Editing a nanobody against a cyanobacterial ABM domain protein

The target is an ABM domain-containing protein from Cyanophyceae, possibly a single domain of it. Its site combines a helical surface with a neighboring stretch of strand, and the binder is a nanobody. Every structure and binding outcome here is computed, not measured.

Target sequence: MWHVNITCDGAAWKRYTAEFKTMAEEYQSELIGSKKMPDGTSIMSYKIEDVSDAEEFQEKCANFPGFTSDLESL

Starting nanobody: EVQLVESGGGTVQPGGSLRLSCEVSGTGITIFNMGWDRQAPGKQRELVATIDDDGDPNYADSVKGRFAISRDKDKNTVYLEMNNLKPEDTAVYYCDVEWLPPGALLLEESWGQGTQVTVSS

Predicted starting complex, target first:
């Protein structure tokens, strides 16, 4: 079981939401957490069971300008 | 679909307190973030406070220490206790909810109709 934690600001999210959705649909991913900060920052957590898919998902998330991402096992 | 029912607004004197409530309902939805925005006449809407599914609150600097957000996960209800109210807190306050439709990968955001808070001397 793996979690990909994604951080972006509102401008990056607004610009890349559609591309992110299209990318995320290629994986068996599940949104399991979200935090929205008053400063505009969003943090989202996706669950992915396969480690290779989780690593690929994390790398693709990090390729969007204004996004950062972390991978953690549970 | 979600429905939001807000209550608790009103008029108070400076230094007074109010408690806002927002009950959220909908079939088959998962609620991730709840919070409150406000908008005063002629100003931009601002996010005042948020609370996530783990119960972690976050506040705008302008209200930190005076406002307290909380939620009841069993009732899908979010509360904002506003203390030591100041004239600059006068605004329409909107319940702000981020929720996930069944099977969705992206959150939806919904706002309530708003409740007026007036702080006048």
């Amino acid at each position: 079981m793996w979690h990909v934690n994604i951080t972006c600001d509102g401008a990056a999210w607004k610009r890349y939401t559609a591309e992110f959705k299209t990318m995320a649909e290629e994986y068996q991913s599940e949104l399991i957490g979200s935090k929205k900060m008053p400063d505009g920052t969003s943090i989202m957590s996706y669950k992915i069971e396969d480690v290779s898919d989780a690593e690929e998902f994390q790398e693709k998330c990090a390729n969007f300008p204004g996004f950062t991402s972390d991978l953690e096992s549970l | 679909e979600v429905q939001l029912v807000e209550s608790g607004g009103g008029t108070v004197q400076p230094g007074g307190s109010l408690r806002l409530s927002c009950e959220v309902s909908g079939t088959g939805i998962t609620i991730f973030n709840m919070g409150w925005d406000r908008q005063a006449p002629g100003k931009q809407r601002e996010l005042v406070a948020t609370i996530d599914d783990d119960g972690d609150p976050n506040y705008a600097d302008s209200v930190k220490g005076r406002f307290a957000i909380s939620r009841d996960k069993d009732k899908n209800t979010v509360y904002l206790e506003m203390n030591n109210l100041k004239p600059e807190d006068t605004a329409v306050y909107y319940c702000d909810v981020e929720w996930l439709p069944p099977g969705a990968l992206l959150l939806e955001e919904s706002w309530g109709q708003g409740t007026q808070v007036t702080v006048s001397s």

Numbering is sequential along each chain and follows no antibody scheme. The target's helical surface includes W13, F20, K21, A24 and E25. The strand runs from L31 through S34, K35 and K36 to M37, with P38, M44 and Y46 nearby. All edits are to the binder, and each trial is compared with the running best, initially the starting design.

Will N58Y and Y59P in CDR2 let the binder engage the target more strongly? Yes, the prediction is stronger, and both edits carry forward. Y58 lies against target M37 and P38 as asparagine did, plausibly covering more of their nonpolar surface, while position 59 still only grazes P38. Elsewhere, binder A60 reaches P38, D56 loses its salt bridge to target K35, and E98 trades one with K36 for a hydrogen bond to S34. Neither edit can take sole credit.

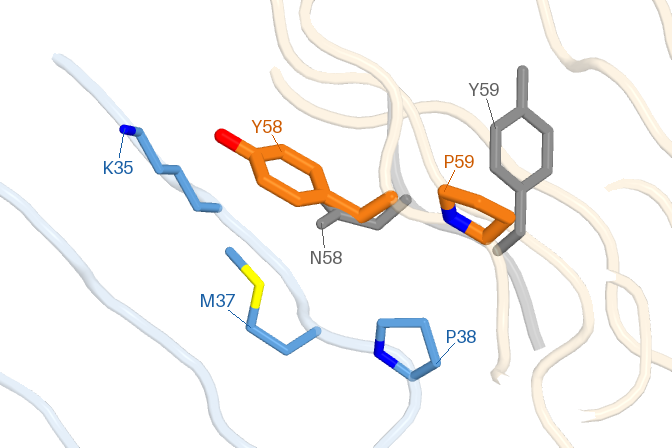
N58Y and Y59P near target K35, M37 and P38, with old side chains gray, new ones orange and target residues blue. Only one of the repeated predictions is pictured each time, with dashes for its possible hydrogen bonds; the text counts only contacts that most of the models share.

Does E109Y in CDR3 clear the bar set by the running best? No, it is predicted to fall far short. E109 forms a salt bridge with target K36, and the variant has no reliable pose. Tyrosine lacks the negative charge, which suggests that this pairing matters.

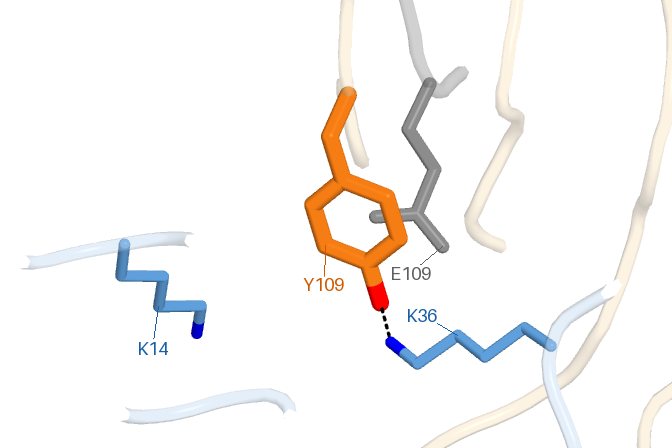
E109Y with target K14 and K36.

Would skipping E98H, also in CDR3, mean missing a better binder? No, predicted binding declines sharply. Glutamate hydrogen-bonds to target S34, whereas the histidine variant cannot be placed with confidence. A bulkier ring with no negative charge may sit poorly so close to target K36.

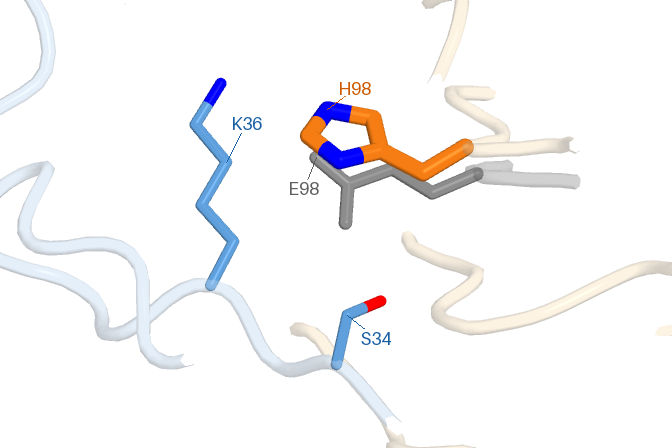
E98H with target S34 and K36.

Do D53E and Y58D in CDR2 reduce affinity? Yes, predicted affinity decreases. E53 only brushes target I32 to S34, where aspartate had no steady contact. D58 stays against M37 and P38 and adds a salt bridge to K35, but binder A60 and E98 lose their contacts. The new charge pair apparently cannot offset the other changes.

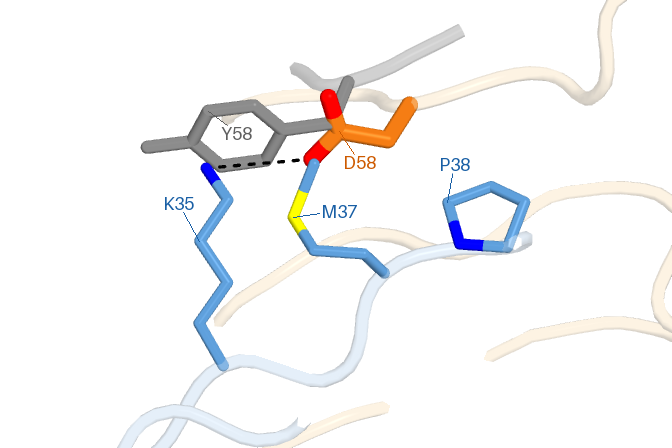
Y58D with target K35, M37 and P38.

Compared with the running best, do Y58N and E98D improve binding? No, modelled binding is on a par, and the running best stays. N58 still touches target M37 and P38, while D98 swaps the S34 hydrogen bond for a salt bridge to K36. Both edits may be mild, or their effects may cancel.

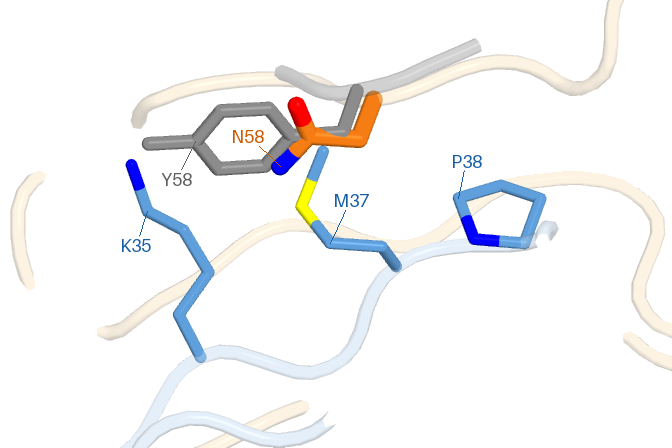
Y58N with target K35, M37 and P38.

Is N33D in CDR1 beneficial, detrimental or neutral? Strongly detrimental, by prediction. N33 only skims target S34, K35 and K36, yet the variant yields no dependable pose. Those light contacts do not explain the loss, and nearby lysines evidently do not guarantee that an acid will help.

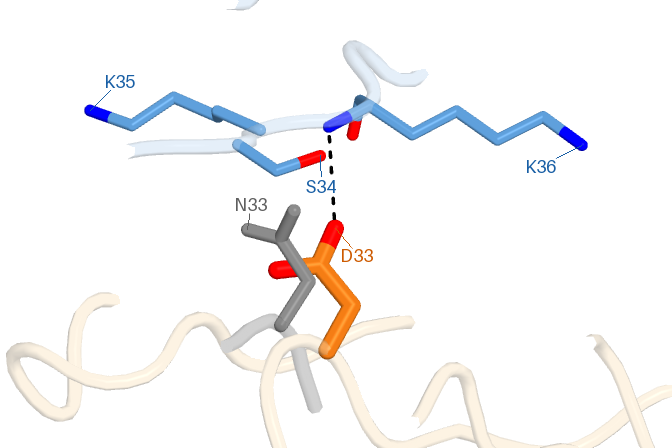
N33D with target S34, K35 and K36.

Will Y58N with L105R in CDR3 strengthen the binder's hold? No, it is predicted to weaken, with no trustworthy pose. L105 rests against target A24 and E25, and its backbone hydrogen-bonds to Y46. A long, charged arginine may fit badly there, although removing the Y58 ring from M37 and P38 could contribute.

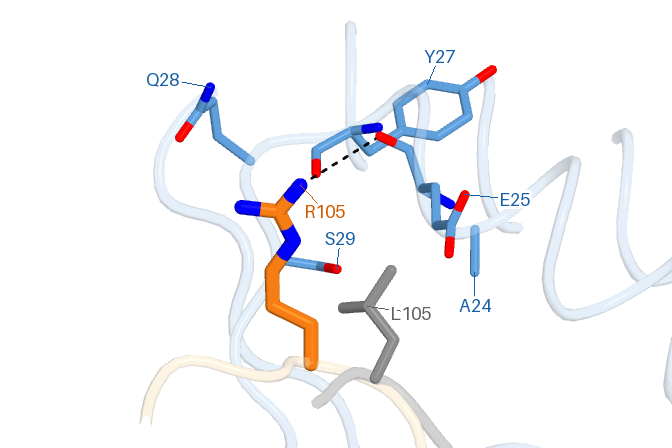
L105R with target A24, E25 and S29.

Does the CDR1 pair F32V and N33Y at least match the running best? No, it falls well below in the prediction, and its pose is unresolved. F32 covers target L31, I32 and S34, a span valine probably cannot reach. Tyrosine might also crowd the strand where N33 barely meets it.

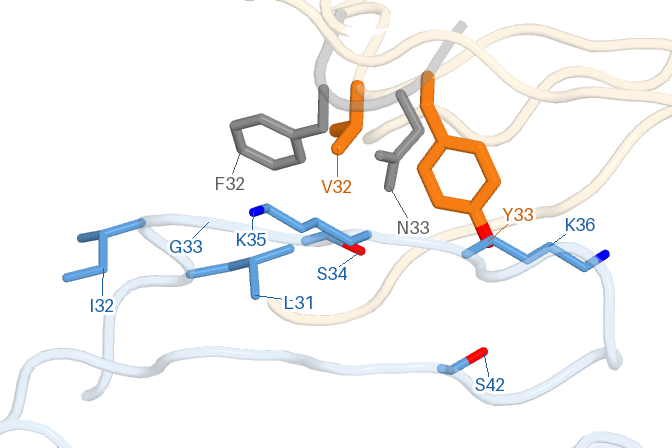
F32V and N33Y along the target strand from L31 to K36.

Would passing over L107P and E109R in CDR3 cost us a better binder? No, computed binding drops steeply and no convincing pose emerges. L107 had contacted target L31, and E109 had paired with K36. Arginine would put like charges together, a likely problem given E109Y, so this says little about the proline.

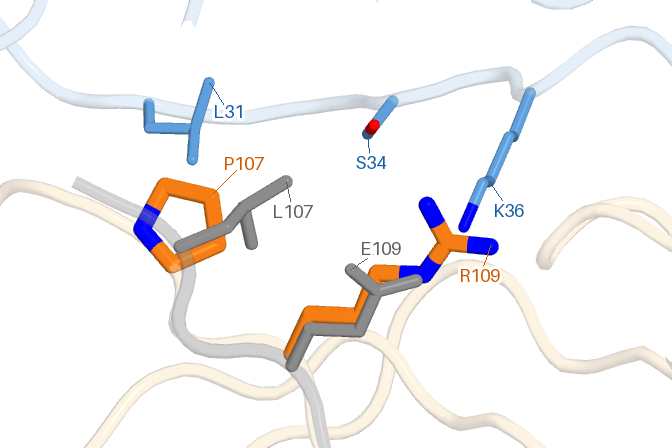
L107P and E109R laid onto the earlier design's pose, with target L31, S34 and K36.

Do W99Y and L107P in CDR3 lower affinity? No, predicted affinity rises, and both edits join the running best. P107 keeps the contact with target L31 and adds M44, while neither residue at 99 touches the target steadily. Binder D96 loses its salt bridge to K36. Proline may help by stiffening the loop against a nonpolar patch, though Y99 could act indirectly.

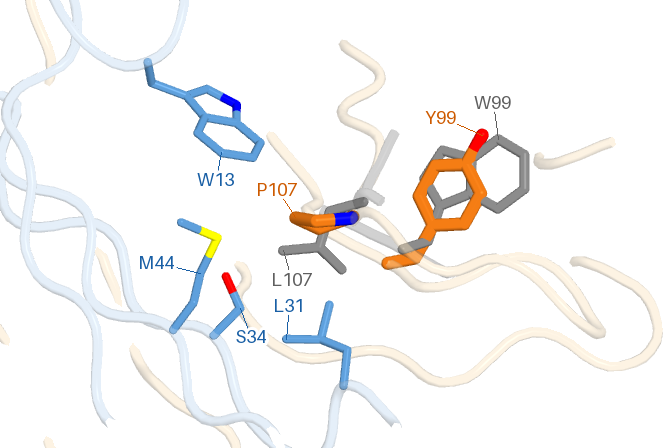
L107P and W99Y with target W13, L31, S34 and M44.

Is binding improved by Y58W together with L106F in CDR3? No, it is predicted to decline greatly, leaving no credible pose. L106 nestles among target W13, F20 and K21, and Y58 lies on M37 and P38. Both replacements are larger, so crowding at either spot is plausible.

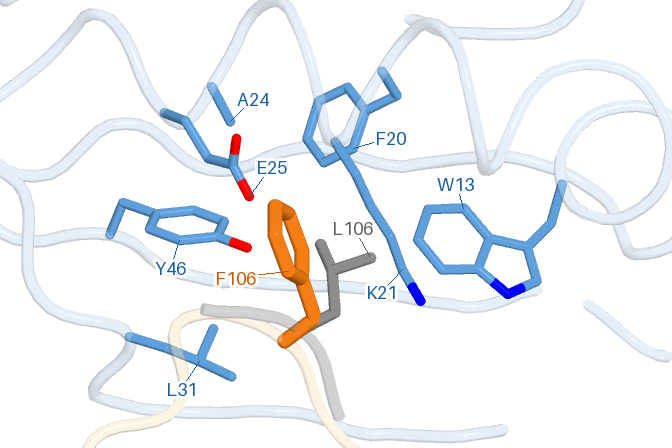
L106F with target W13, F20 and K21.

Which label suits Y58N with P107L: beneficial, detrimental or neutral? Detrimental, by a wide predicted margin. N58 retains target M37 and P38, but L107 touches L31 without M44. Binder D96 and E98 regain salt bridges to K36, and E98 lets go of S34. Packing may outweigh those bridges, though the two reversions share the result.

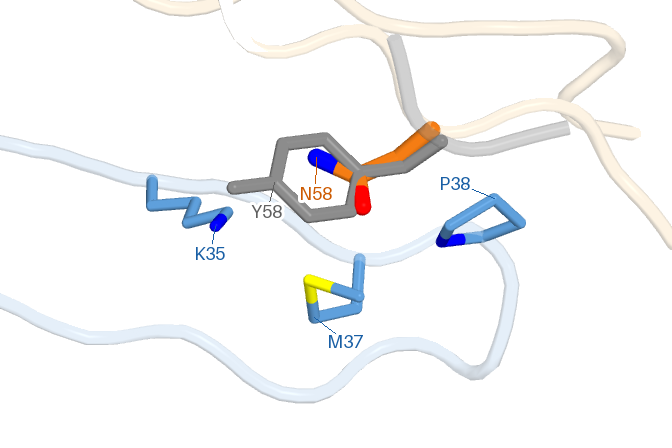
Y58N with target K35, M37 and P38.

Will Y58N with P107W make the binder engage more tightly? No, much less tightly in the model, with no settled pose. Tryptophan may be too large for proline's place against target L31 and M44. The tyrosine ring over M37 and P38 is gone too, so the cause is uncertain.

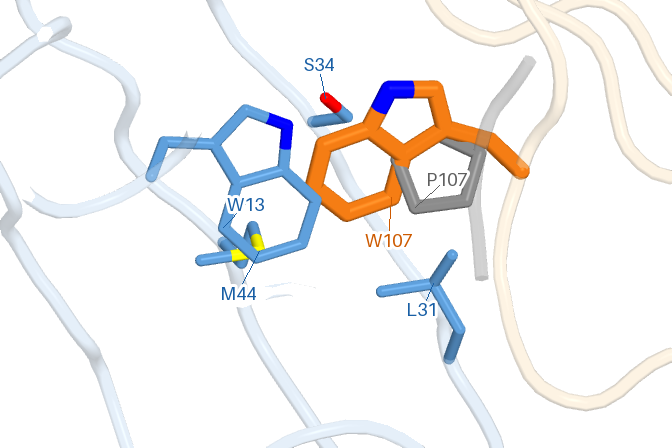
P107W with target W13, L31, S34 and M44.

Can F32Q in CDR1 with D52E in CDR2 meet the running best's standard? No, it is predicted to fall short. Q32 hydrogen-bonds to the backbone of target S34 but gives up L31 and I32. E52 preserves aspartate's packing and salt bridge with K35, while other contacts shift toward S34 and away from K36 and P38. Losing the aromatic cover is a plausible cost.

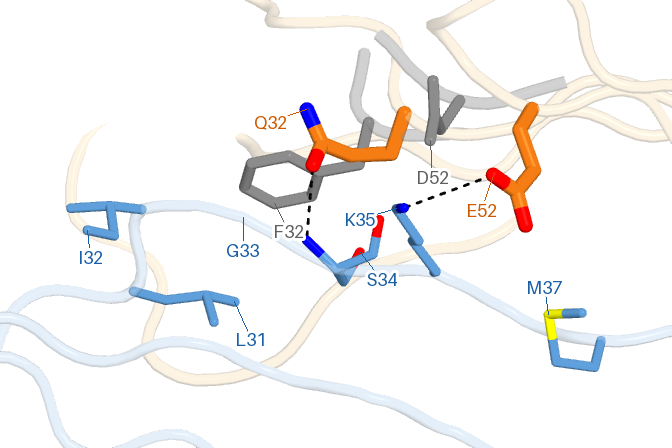
F32Q and D52E along the target strand from L31 to M37.

Would leaving out D52V mean overlooking a better binder? Yes, it is predicted to bind better and becomes the running best. Valine loses the salt bridge to target K35 but still packs against it, probably suiting the lysine's hydrocarbon stem. Binder N33 gains contact with K35 and a hydrogen bond to the S34 backbone. Binder T50 picks up P38, although L47 and T50 lose contacts with K36, and A60 leaves P38.

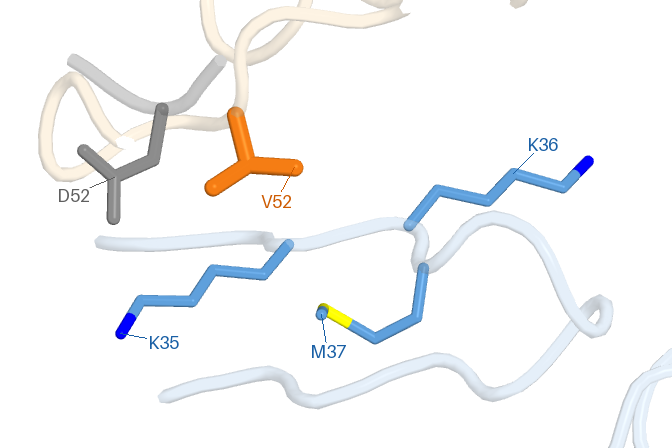
D52V with target K35, K36 and M37.

Do F32L and D53L weaken binding? Yes, predicted affinity falls a long way. L32 touches only target S34, where phenylalanine spanned L31 through S34. In the running best, D53 hydrogen-bonds to the S34 backbone, but L53 makes no stable contact. Binder N33 and D54 also stop packing against K35. Contacts gained elsewhere seem unable to replace this grip on the strand.

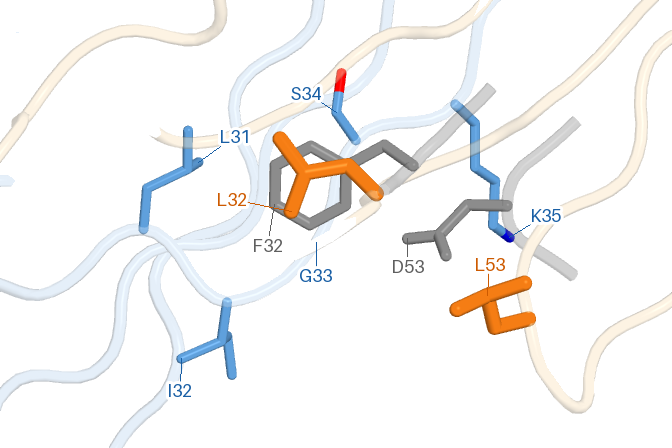
F32L and D53L along the target strand from L31 to K35.

Does L105F improve on the running best? No, computed binding declines. Phenylalanine keeps the contact with target E25 and the backbone hydrogen bond to Y46, but loses A24. Leucine's branched shape probably fits this helical surface better than a flat ring.

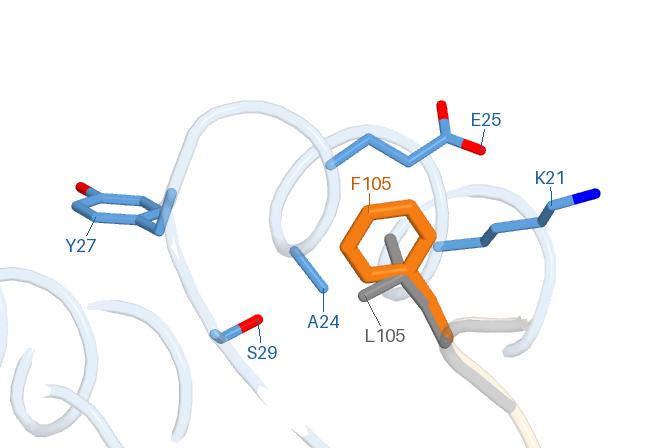
L105F with target K21, A24 and E25.

Are D53N and Y58K together beneficial, detrimental or neutral? The prediction is heavily detrimental. N53 loses aspartate's hold on target S34, and K58 keeps P38 but not M37. Binder D54 also loses its packing and salt bridge with K35. Both edits make CDR2 more positive, which may be unfavorable beside the target's lysines.

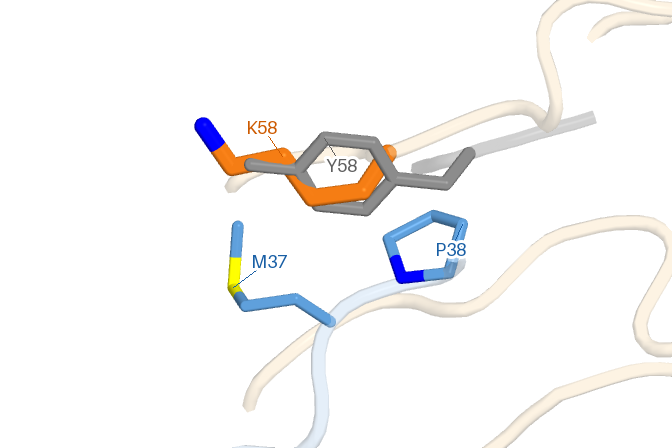
Y58K with target M37 and P38.

The overall best design carries D52V, N58Y, Y59P, W99Y and L107P. Its predicted binding is far better than that of the starting design, and its modelled interface is moderately confident.

Final nanobody: EVQLVESGGGTVQPGGSLRLSCEVSGTGITIFNMGWDRQAPGKQRELVATIVDDGDPYPADSVKGRFAISRDKDKNTVYLEMNNLKPEDTAVYYCDVEYLPPGALLPEESWGQGTQVTVSS

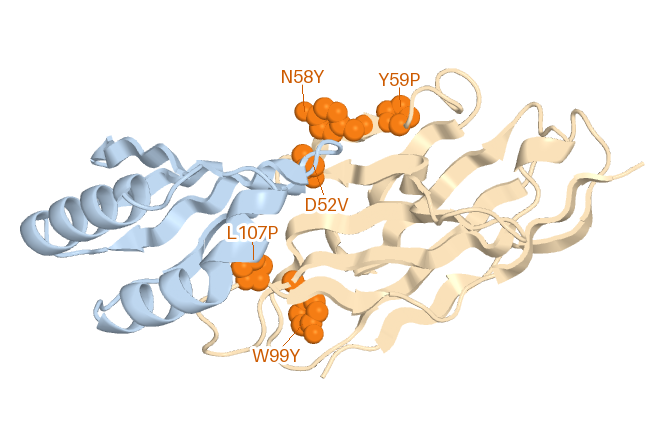
The final complex, with the target pale blue, the binder pale orange and side chains that differ from the start as orange spheres.

The predictions favor a binder that fits the target's nonpolar surfaces closely. In CDR3, that means leucine at 105 against A24 and E25, leucine at 106 among W13, F20 and K21, and proline at 107 against L31 and M44. Along the strand, they favor aromatic F32 over L31 to S34, small nonpolar V52 against K35, and Y58 over M37 and P38. Support for 32, 58, 106 and 107 comes from combined edits, so it is less direct.

The favored polar contacts are specific: binder E109 pairs with target K36, D54 pairs with K35, N33 and D53 hydrogen-bond to the S34 backbone, and an acid at 98 meets S34 or K36. The predictions argue against larger side chains at 105 to 107, replacing the acids at 53 and 109, and adding charge at 33. They also discourage chasing salt bridges for their own sake, since every improvement here gives up at least one.